Nanobody substitutions against a Methanobacterium methyltransferase domain

A loop tyrosine marks this site on the methyltransferase small domain-containing protein from Methanobacterium, with a helix and a strand nearby. Nothing here is measured: every structure and outcome is a computed prediction.

Target: MINYQGILIKTHESVPQPSLDTYFLLENLNIKRTDEILEIGTGAGLITVYCAQRTRNVVATDISEKSLRCSLANIIANRTYNTQLKKGELFESVENEKFDLIIFNLSQLLATSTDLNPEKLLTGFTKNVRDYLKPEGRFQVLVPGILASEDTVSTIEQNNFMVDLIPHDKSPTGDYIIKVDLKGDS

Starting nanobody: QVQLQESGGGLVQPGGSLRLSCSASGSLSSFYDVGWYRQALGKQRELVANIGNDGSTEYIDSVKGRFTISRDNAKNMVYLQMNSLKPEDTAVYFCNAVKVNEGDTYTPSEYWGQGTQVTVSS

The two are predicted to dock like this:
């Protein structure tokens, strides 16, 4: 049982637990009451519930049925019914949907799966994410320090984004948030 | 199409007991959570007690030790046993159930009964 600011999360041994990176993402969210949010990788549902309590609605995805069921139980226990859970990788289950904020803890996904290519996943995410953002939408992705390269930033900037890097000073692996806003025509 | 119907409300003296019942028109075993909320005059509806599909229970502090929630899935019934009733327990009591529509998407949906009045008066 985890308690974060009154949010009670039941954990399951087969489901990734909230980590230091999870709390770092939460501390760096800049969400608005009217936001419609996509969370890629709901896990146990802590970020999902946190956002659902504070925004218009949340769509959360995961490739793991066990994570979806765990998150669902926590969504119901915290009475956050403005939430939909969908099975899928990246954007597979949200085709034709658009969001104000997209959240992706890539570091946690890589820590729980040995078959994933981290650079390919990040590249696929950044090349496609614009199709799922509303005008003036933004995203925040938490990446491991091994992806902290000029090539990573350049790839994101080539997709017409403004990029801020937020290092997780307490991360033993040098993780950081890539925080990105769409370049507007203002 | 889920319908919930409460019964068992009424007038009782302080220290008395009541047992509320809630019948469901669908199979109760398909619900994740079922519970009781109450709304006193001029106040917002508040959780009283909840019971999950795993049997876990939750109570607000003001009713712990006095109220007991239970579910009988075979009879499609949820019960709230209310003992040692106090005037501050006076409210309309509502049955609540949460169902998850399953398919490609998990979407929780709430269902509510019409309410039953409980009045605790000396």
């Amino acid at each position: 049982m985890i308690n974060y600011q009154g949010i009670l999360i039941k954990t399951h041994e087969s489901v990734p637990q909230p980590s230091l990176d999870t709390y770092f993402l939460l501390e760096n969210l800049n969400i608005k009451r009217t936001d419609e949010i996509l969370e890629i990788g709901t896990g146990a549902g802590l970020i999902t519930v946190y956002c659902a309590q504070r925004t218009r609605n949340v769509v959360a995805t995961d490739i793991s049925e066990k994570s979806l069921r765990c998150s669902l139980a926590n969504i119901i226990a915290n009475r956050t019914y403005n939430t939909q859970l969908k099975k899928g990788e990246l954007f597979e289950s949200v085709e034709n949907e658009k969001f104000d904020l997209i959240i992706f803890n890539l570091s946690q996904l890589l820590a729980t799966s040995t078959d994933l290519n981290p650079e390919k996943l990040l590249t696929g995410f950044t090349k496609n994410v614009r199709d799922y953002l509303k005008p003036e939408g933004r995203f925040q992705v938490l990446v491991p320090g091994i992806l902290a390269s000029e090539d990573t930033v350049s790839t994101i900037e080539q997709n017409n984004f403004m990029v801020d890097l937020i290092p997780h000073d307490k991360s033993p692996t040098g993780d950081y948030i890539i925080k990105v806003d769409l370049k507007g025509d203002s | 199409q889920v319908q919930l119907q409460e019964s068992g409300g009424g007038l009782v003296q302080p220290g008395g007991s009541l047992r509320l019942s809630c019948s469901a028109s669908g199979s109760l075993s398909s619900f994740y959570d079922v519970g009781w909320y109450r709304q006193a005059l001029g106040k917002q509806r508040e959780l009283v007690a909840n019971i999950g599909n795993d049997g876990s229970t939750e109570y607000i502090d003001s009713v712990k030790g006095r109220f007991t929630i239970s579910r009988d899935n075979a009879k499609n019934m949820v019960y709230l046993q209310m003992n040692s009733l106090k005037p501050e327990d006076t409210a309309v009591y509502f049955c609540n159930a949460v169902k998850v529509n399953e398919g490609d998407t998990y979407t929780p949906s709430e269902y509510w009964g019409q309410g039953t009045q409980v009045t605790v008066s000396s």

Numbering runs sequentially along each chain and follows no antibody scheme. That tyrosine is target Tyr81, beside Arg79; the helix carries Leu72 and Ile76, and the strand Gln84, Leu85 and Lys86. All substitutions are in the binder, and the starting nanobody is the first running best.

Candidate 1 has aspartate in place of Ser56 and Glu58, and serine in place of Tyr106. In CDR2, Ser56 has no steady contact and Glu58 salt-bridges target Arg79. Tyr106, in CDR3, packs against target Glu65, Leu68, Leu72 and Leu85, hydrogen-bonds to Glu65, and pairs backbones with Leu85. With these substitutions, predicted binding weakens greatly. No reliable pose emerges; serine may be too small and polar to cover the leucines.

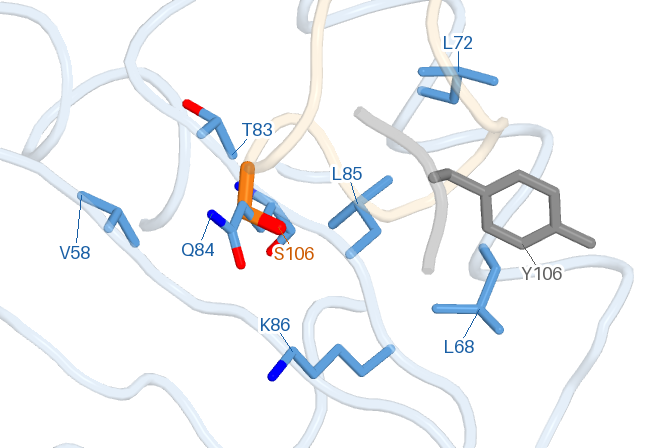
Serine (orange) in place of Tyr106 (gray), overlaid on the earlier pose, near target Leu68, Leu72 and Leu85 (blue). Throughout, dashed lines are the polar contacts of just the one model drawn; only those that persist from model to model count as bonds in the text.

Candidate 2 has asparagine in place of Asp33, arginine in place of Ser56, and isoleucine in place of Val98. Asp33 (CDR1) rests against target Ile76, Val98 (CDR3) against Ile76 and Tyr81, and Ser56 is free. Compared with the running best, its predicted binding is about equivalent, so it is set aside. Ile98 keeps valine's partners, Asn33 only grazes Ile76, and Arg56 approaches the like-charged target Lys10. Binder Pro108 gains Leu72 and Ile76, and Glu110 bridges to Arg79, so gains and losses may cancel.

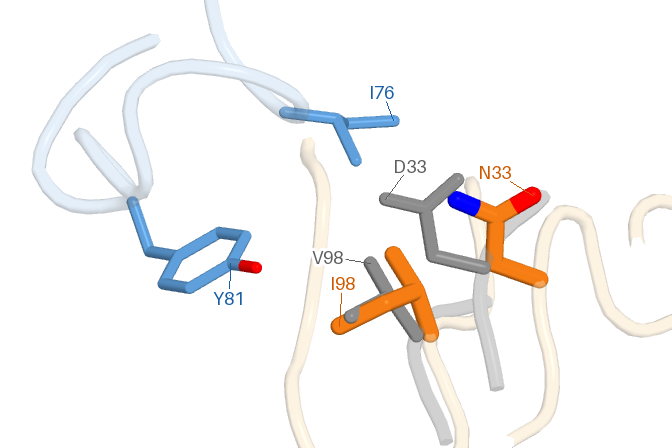
Isoleucine in place of Val98 and asparagine in place of Asp33, with target Ile76 and Tyr81.

Candidate 3 has aspartate in place of the contact-free Ser56 and asparagine in place of Tyr106, which covers the target leucines. Under this variant, interaction is predicted to be strongly disfavoured. The pose is uncertain. An amide probably suits that nonpolar patch poorly, though Asp56 is shared with candidate 1 and may contribute.

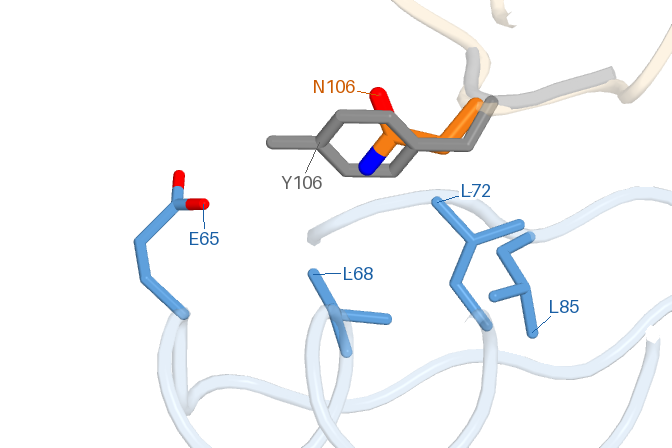
Asparagine in place of Tyr106, with target Glu65, Leu68, Leu72 and Leu85.

Candidate 4 has asparagine in place of Asp33, which touches target Ile76, and glutamate in place of Pro108, which touches Tyr81. Carrying these, the modelled complex appears far less stable than the running best. It has no dependable pose. Since candidate 2 tolerates Asn33, the likelier cause is glutamate's charge beside nonpolar surface.

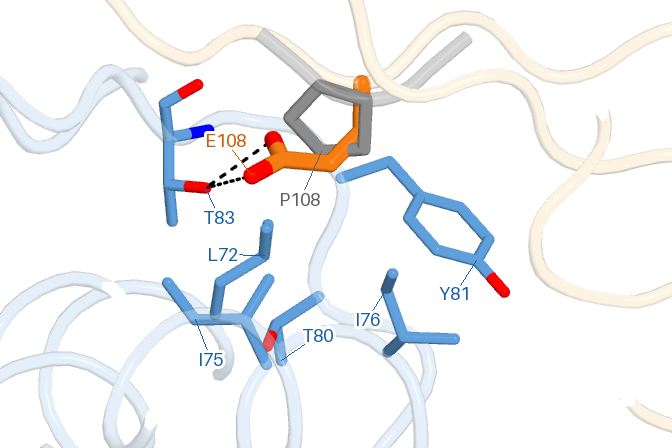
Glutamate in place of Pro108, with target Leu72, Ile76 and Tyr81.

Candidate 5 has arginine in place of the free Ser56 and isoleucine in place of Tyr106, which spans target Glu65 and the leucines. With this pair, predicted binding improves, giving a new running best. Ile106 gives up Glu65 and Leu68 but keeps Leu72, Leu85 and the backbone hydrogen bond, while binder Pro108 gains Leu72 and Ile76. Arg56 makes no steady contact, suggesting that a compact hydrophobic fit at 106 matters more.

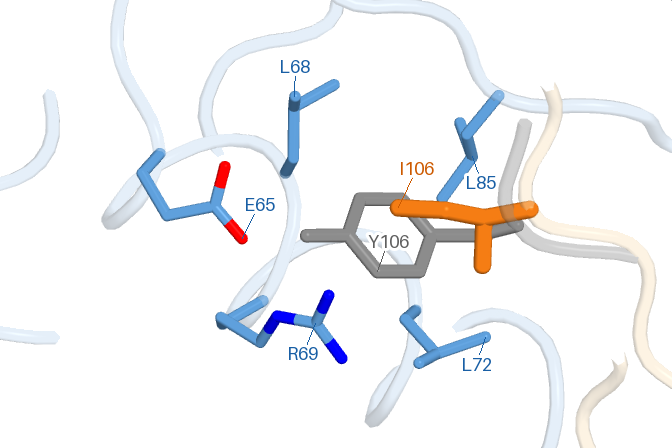
Isoleucine in place of Tyr106, with target Glu65, Leu68, Leu72 and Leu85.

Candidate 6 has arginine in place of Asn101, alanine in place of Pro108, and serine in place of Glu110, all in CDR3. Asn101 is free, Pro108 meets target Leu72, Ile76 and Tyr81, and Glu110 touches Tyr81 and salt-bridges Arg79. Its computed binding is judged better, and it becomes the running best. Ala108 retains Ile76 and Tyr81, Ser110 retains Tyr81, Arg101 stays free, and binder Thr107 gains target Gln84. Smaller side chains may let the loop settle against the strand.

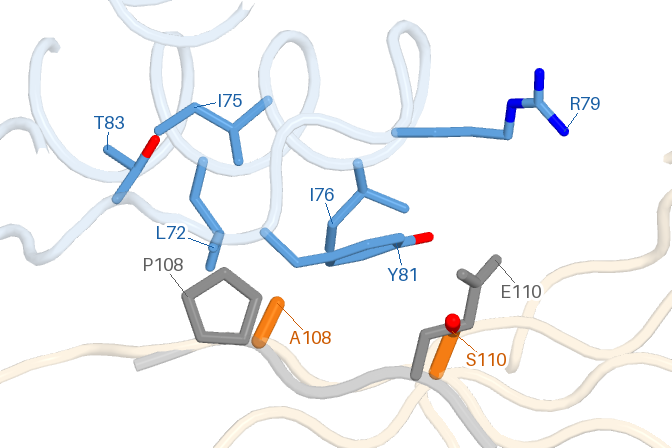
Alanine in place of Pro108 and serine in place of Glu110, with target Ile76, Arg79 and Tyr81.

Candidate 7 has isoleucine in place of Arg56, tyrosine in place of Glu58 and Ile106, and glutamine in place of Glu102. In the current model Arg56 lies near target Lys10, Glu58 and Glu102 salt-bridge Lys10 and Arg69 respectively, and Ile106 holds Leu72 and Leu85. Interaction under this variant is expected to be heavily disfavoured. Ile56 and Tyr58 lack steady contacts, Gln102 brushes Leu72, and Tyr106 adds Leu68. The lost salt bridges and the reversal at 106 are both plausible causes.

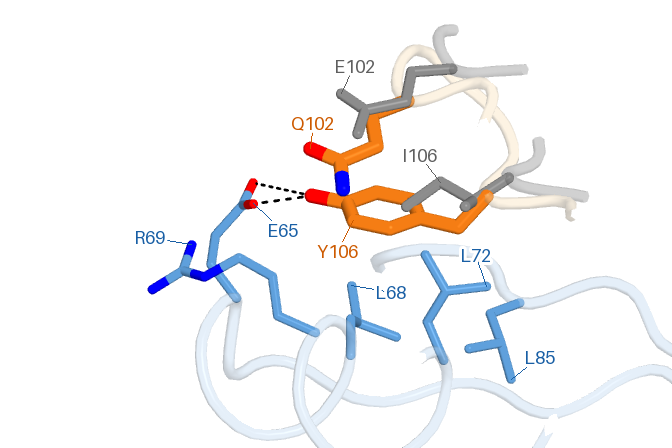
Tyrosine in place of Ile106 and glutamine in place of Glu102, with target Leu68, Arg69, Leu72 and Leu85.

Candidate 8 has glutamate in place of Tyr32, leucine in place of Ile106, isoleucine in place of Thr107, and glycine in place of Ala108. Tyr32 (CDR1) meets target Ile76, Ile106 the leucines, Thr107 Gln84, and Ala108 Ile76 and Tyr81. The modelled complex appears much less stable than the running best. No trustworthy pose results; stripping nonpolar cover from Ile76 may matter, and leucine cannot be judged alone.

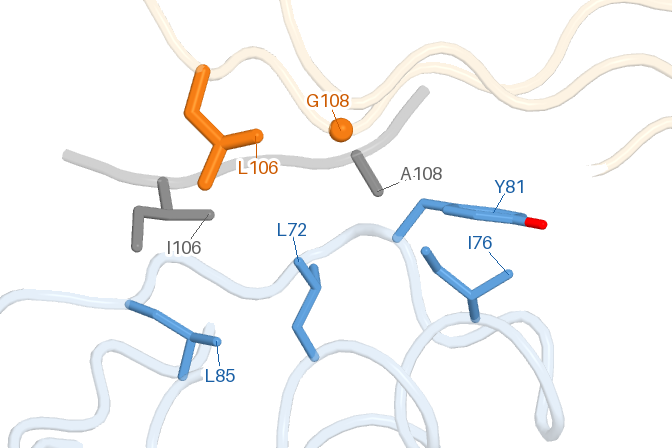
Leucine in place of Ile106 and glycine in place of Ala108, overlaid on the earlier pose, with target Leu72, Ile76, Tyr81 and Leu85.

Candidate 9 has leucine in place of Phe31 and Asp33, serine in place of Gly52, and isoleucine in place of Arg56. Phe31 and Gly52 are free, Asp33 grazes target Ile76, and Arg56 sits near Lys10. With these substitutions, predicted binding improves, and all are carried forward. Leu33 still only grazes Ile76 and the others have no steady partner. Relieving repulsion from Lys10 may help, but the contacts explain little.

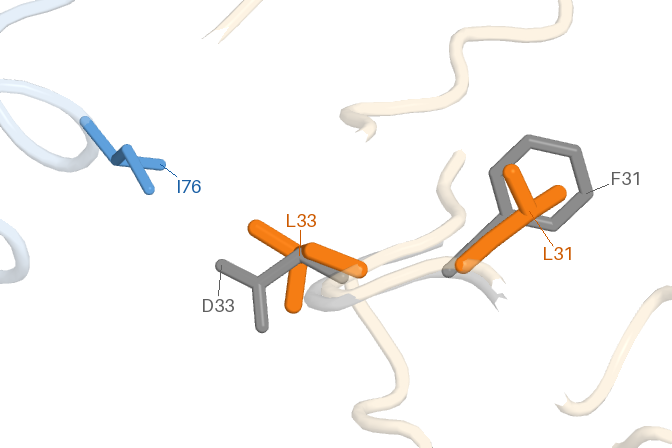
Leucine in place of Asp33 and Phe31, with target Ile76.

Candidate 10 has histidine in place of Asp104, which skims target Leu85 and Lys86, and alanine in place of Ile106, which packs against Leu72 and Leu85. Against the running best, its computed binding is far worse. His104 remains peripheral, now also brushing Lys87. Ala106 keeps the backbone hydrogen bond but loses the packing, suggesting that the bond alone is insufficient.

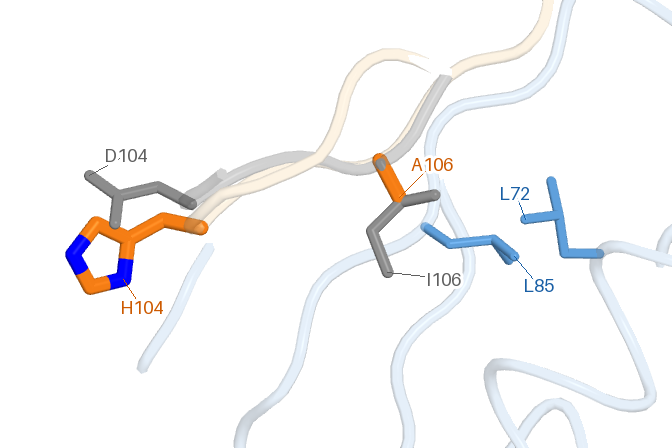
Alanine in place of Ile106 and histidine in place of Asp104, with target Leu72 and Leu85.

Candidate 11 has glycine in place of Tyr32, a partner of target Ile76, and valine in place of Ile106, on the leucine pair. Under this variant, interaction is predicted to be sharply disfavoured. The pose is unresolved; both substitutions remove nonpolar bulk, and either could be responsible.

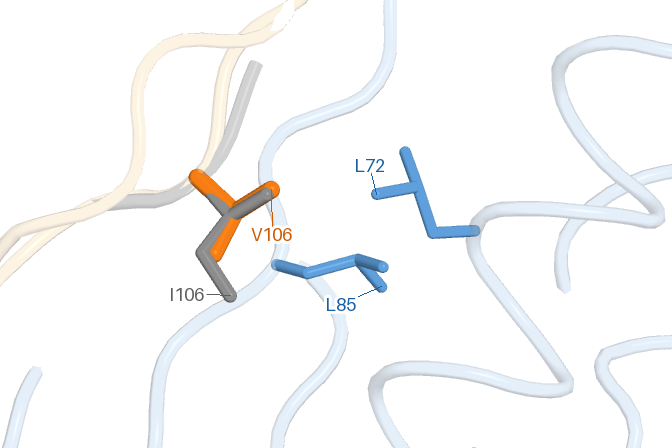
Valine in place of Ile106, with target Leu72 and Leu85.

Candidate 12 has aspartate in place of Val98, valine in place of Ile106, and leucine in place of Ala108 and Ser109. Val98 and Ala108 share target Ile76 and Tyr81, Ser109 brushes Tyr81, and Ile106 covers the leucines. Carrying these, the predicted complex appears far less stable. No credible pose is found. Burying a charge at 98 or crowding 108 could contribute.

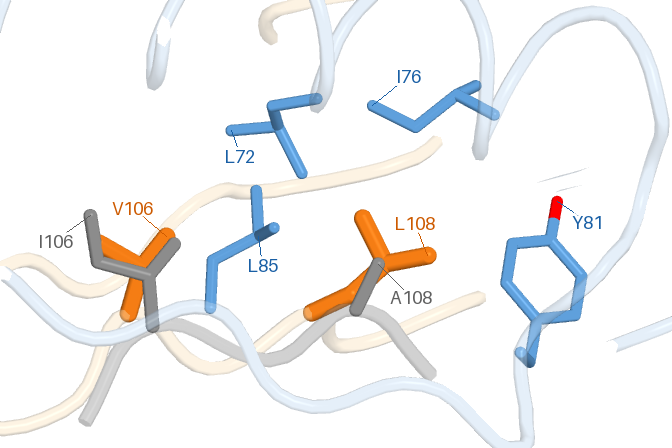
Valine in place of Ile106 and leucine in place of Ala108, with target Leu72, Ile76, Tyr81 and Leu85.

Candidate 13 has glutamate in place of Asp104, lightly touching target Leu85 and Lys86, and proline in place of Ser110, against Tyr81. With this pair, predicted binding holds roughly steady, and the running best stays. Both newcomers keep the same contacts, so these positions seem to allow some latitude.

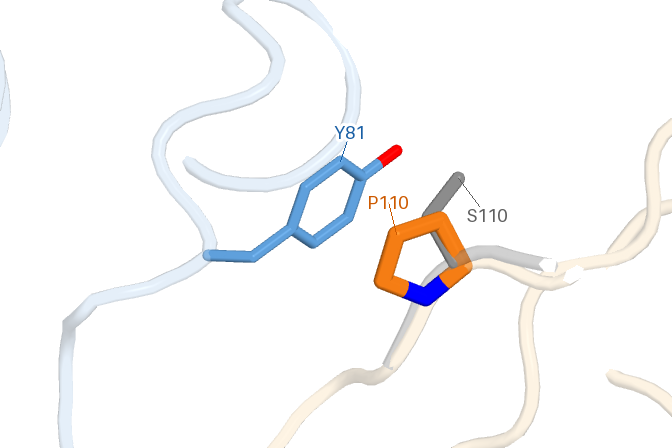
Proline in place of Ser110, with target Tyr81.

Candidate 14 has arginine in place of Tyr32, glycine in place of Leu33, isoleucine in place of Val100, and phenylalanine in place of Ile106. Tyr32 and, faintly, Leu33 touch target Ile76; Val100 and Ile106 share Leu72, and Ile106 also holds Leu85. Its computed binding is judged much worse. The placement is unreliable; crowding around Leu72 and charge beside Ile76 are possible reasons.

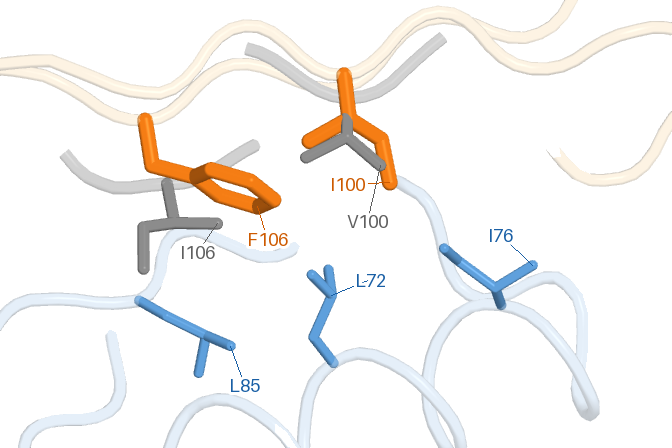
Phenylalanine in place of Ile106 and isoleucine in place of Val100, overlaid on the earlier pose, with target Leu72, Ile76 and Leu85.

Candidate 15 has aspartate in place of Tyr32, against target Ile76, and methionine in place of Ile106, against Leu72 and Leu85. Interaction under this variant is expected to be disfavoured. Asp32 loses Ile76, while Met106 keeps Leu72 and the backbone bond but no longer packs against Leu85. Thinner hydrophobic contact probably accounts for the decline.

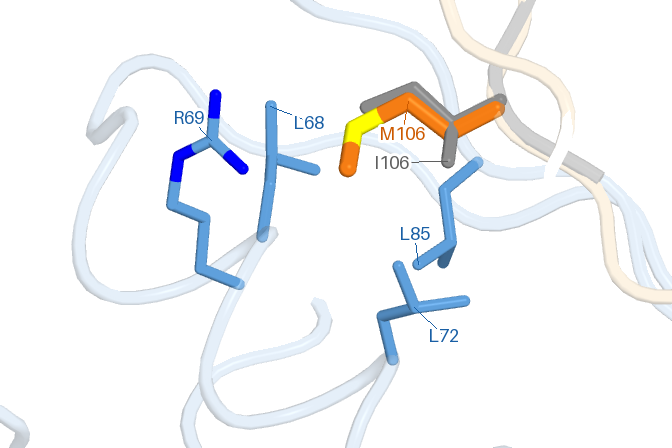
Methionine in place of Ile106, with target Leu68, Arg69, Leu72 and Leu85.

Candidate 16 has tryptophan in place of Leu33, tyrosine in place of Val98, and asparagine in place of Ile106. Leu33 skims target Ile76, Val98 meets Ile76 and Tyr81, and Ile106 meets the leucines. The modelled complex appears much less stable than the running best. Its pose is undetermined; the large rings may crowd Ile76, and asparagine again brings polarity to the leucines.

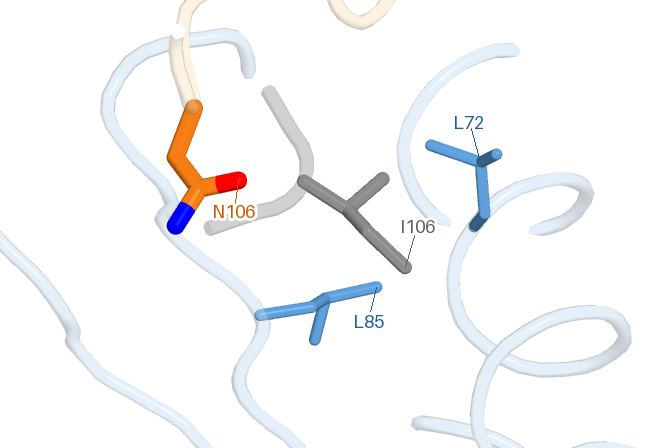
Asparagine in place of Ile106, overlaid on the earlier pose, with target Leu72 and Leu85.

Candidate 17 has alanine in place of Glu58, isoleucine in place of Val98, and proline in place of Ile106. Glu58 now only grazes target Lys10, Val98 holds Ile76 and Tyr81, and Ile106 covers the leucines and pairs backbones with Leu85. With these substitutions, predicted binding weakens greatly. No pose can be trusted. Candidate 2 tolerates Ile98, so suspicion falls mainly on proline, which lacks a backbone NH for strand pairing.

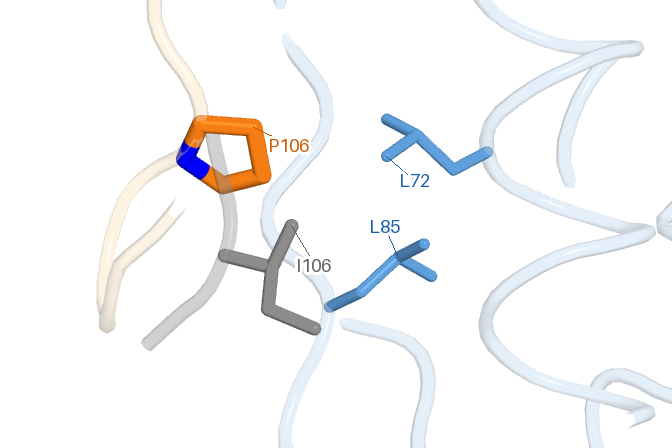
Proline in place of Ile106, with target Leu72 and Leu85.

The overall best is candidate 9, with a confidently modelled interface and far better predicted binding than the start. It carries Leu31, Leu33, Ser52, Ile56, Arg101, Ile106, Ala108 and Ser110.

Final nanobody: QVQLQESGGGLVQPGGSLRLSCSASGSLSSLYLVGWYRQALGKQRELVANISNDGITEYIDSVKGRFTISRDNAKNMVYLQMNSLKPEDTAVYFCNAVKVREGDTITASSYWGQGTQVTVSS

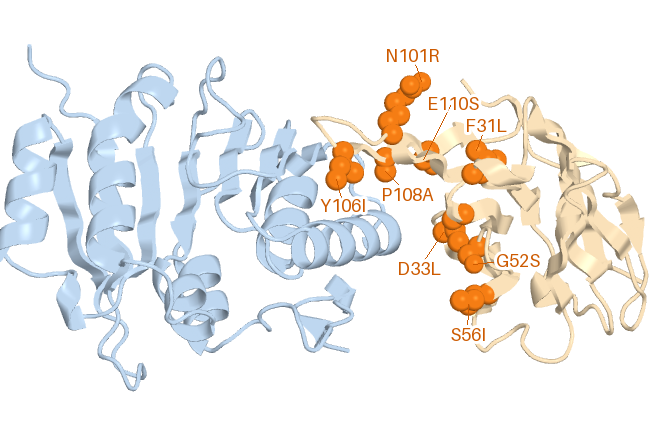
The final complex, with the target pale blue, the binder pale orange, and side chains differing from the start as orange spheres.

The predictions favour a largely nonpolar interface led by CDR3. Binder position 106 does best with isoleucine, covering target Leu72 and Leu85 while its backbone pairs with Leu85. Valines at 98 and 100 and Tyr32 cover the helix, and small residues at 108 and 110 join Val98 around target Tyr81. Binder Thr105 and Thr107 lie along the target strand, and framework Tyr37 rests against Arg79. The models argue against tiny, polar or proline residues at 106, charge at 32, 98 or 108, and losing the ring at 32, although each of these comes only in combination with other substitutions.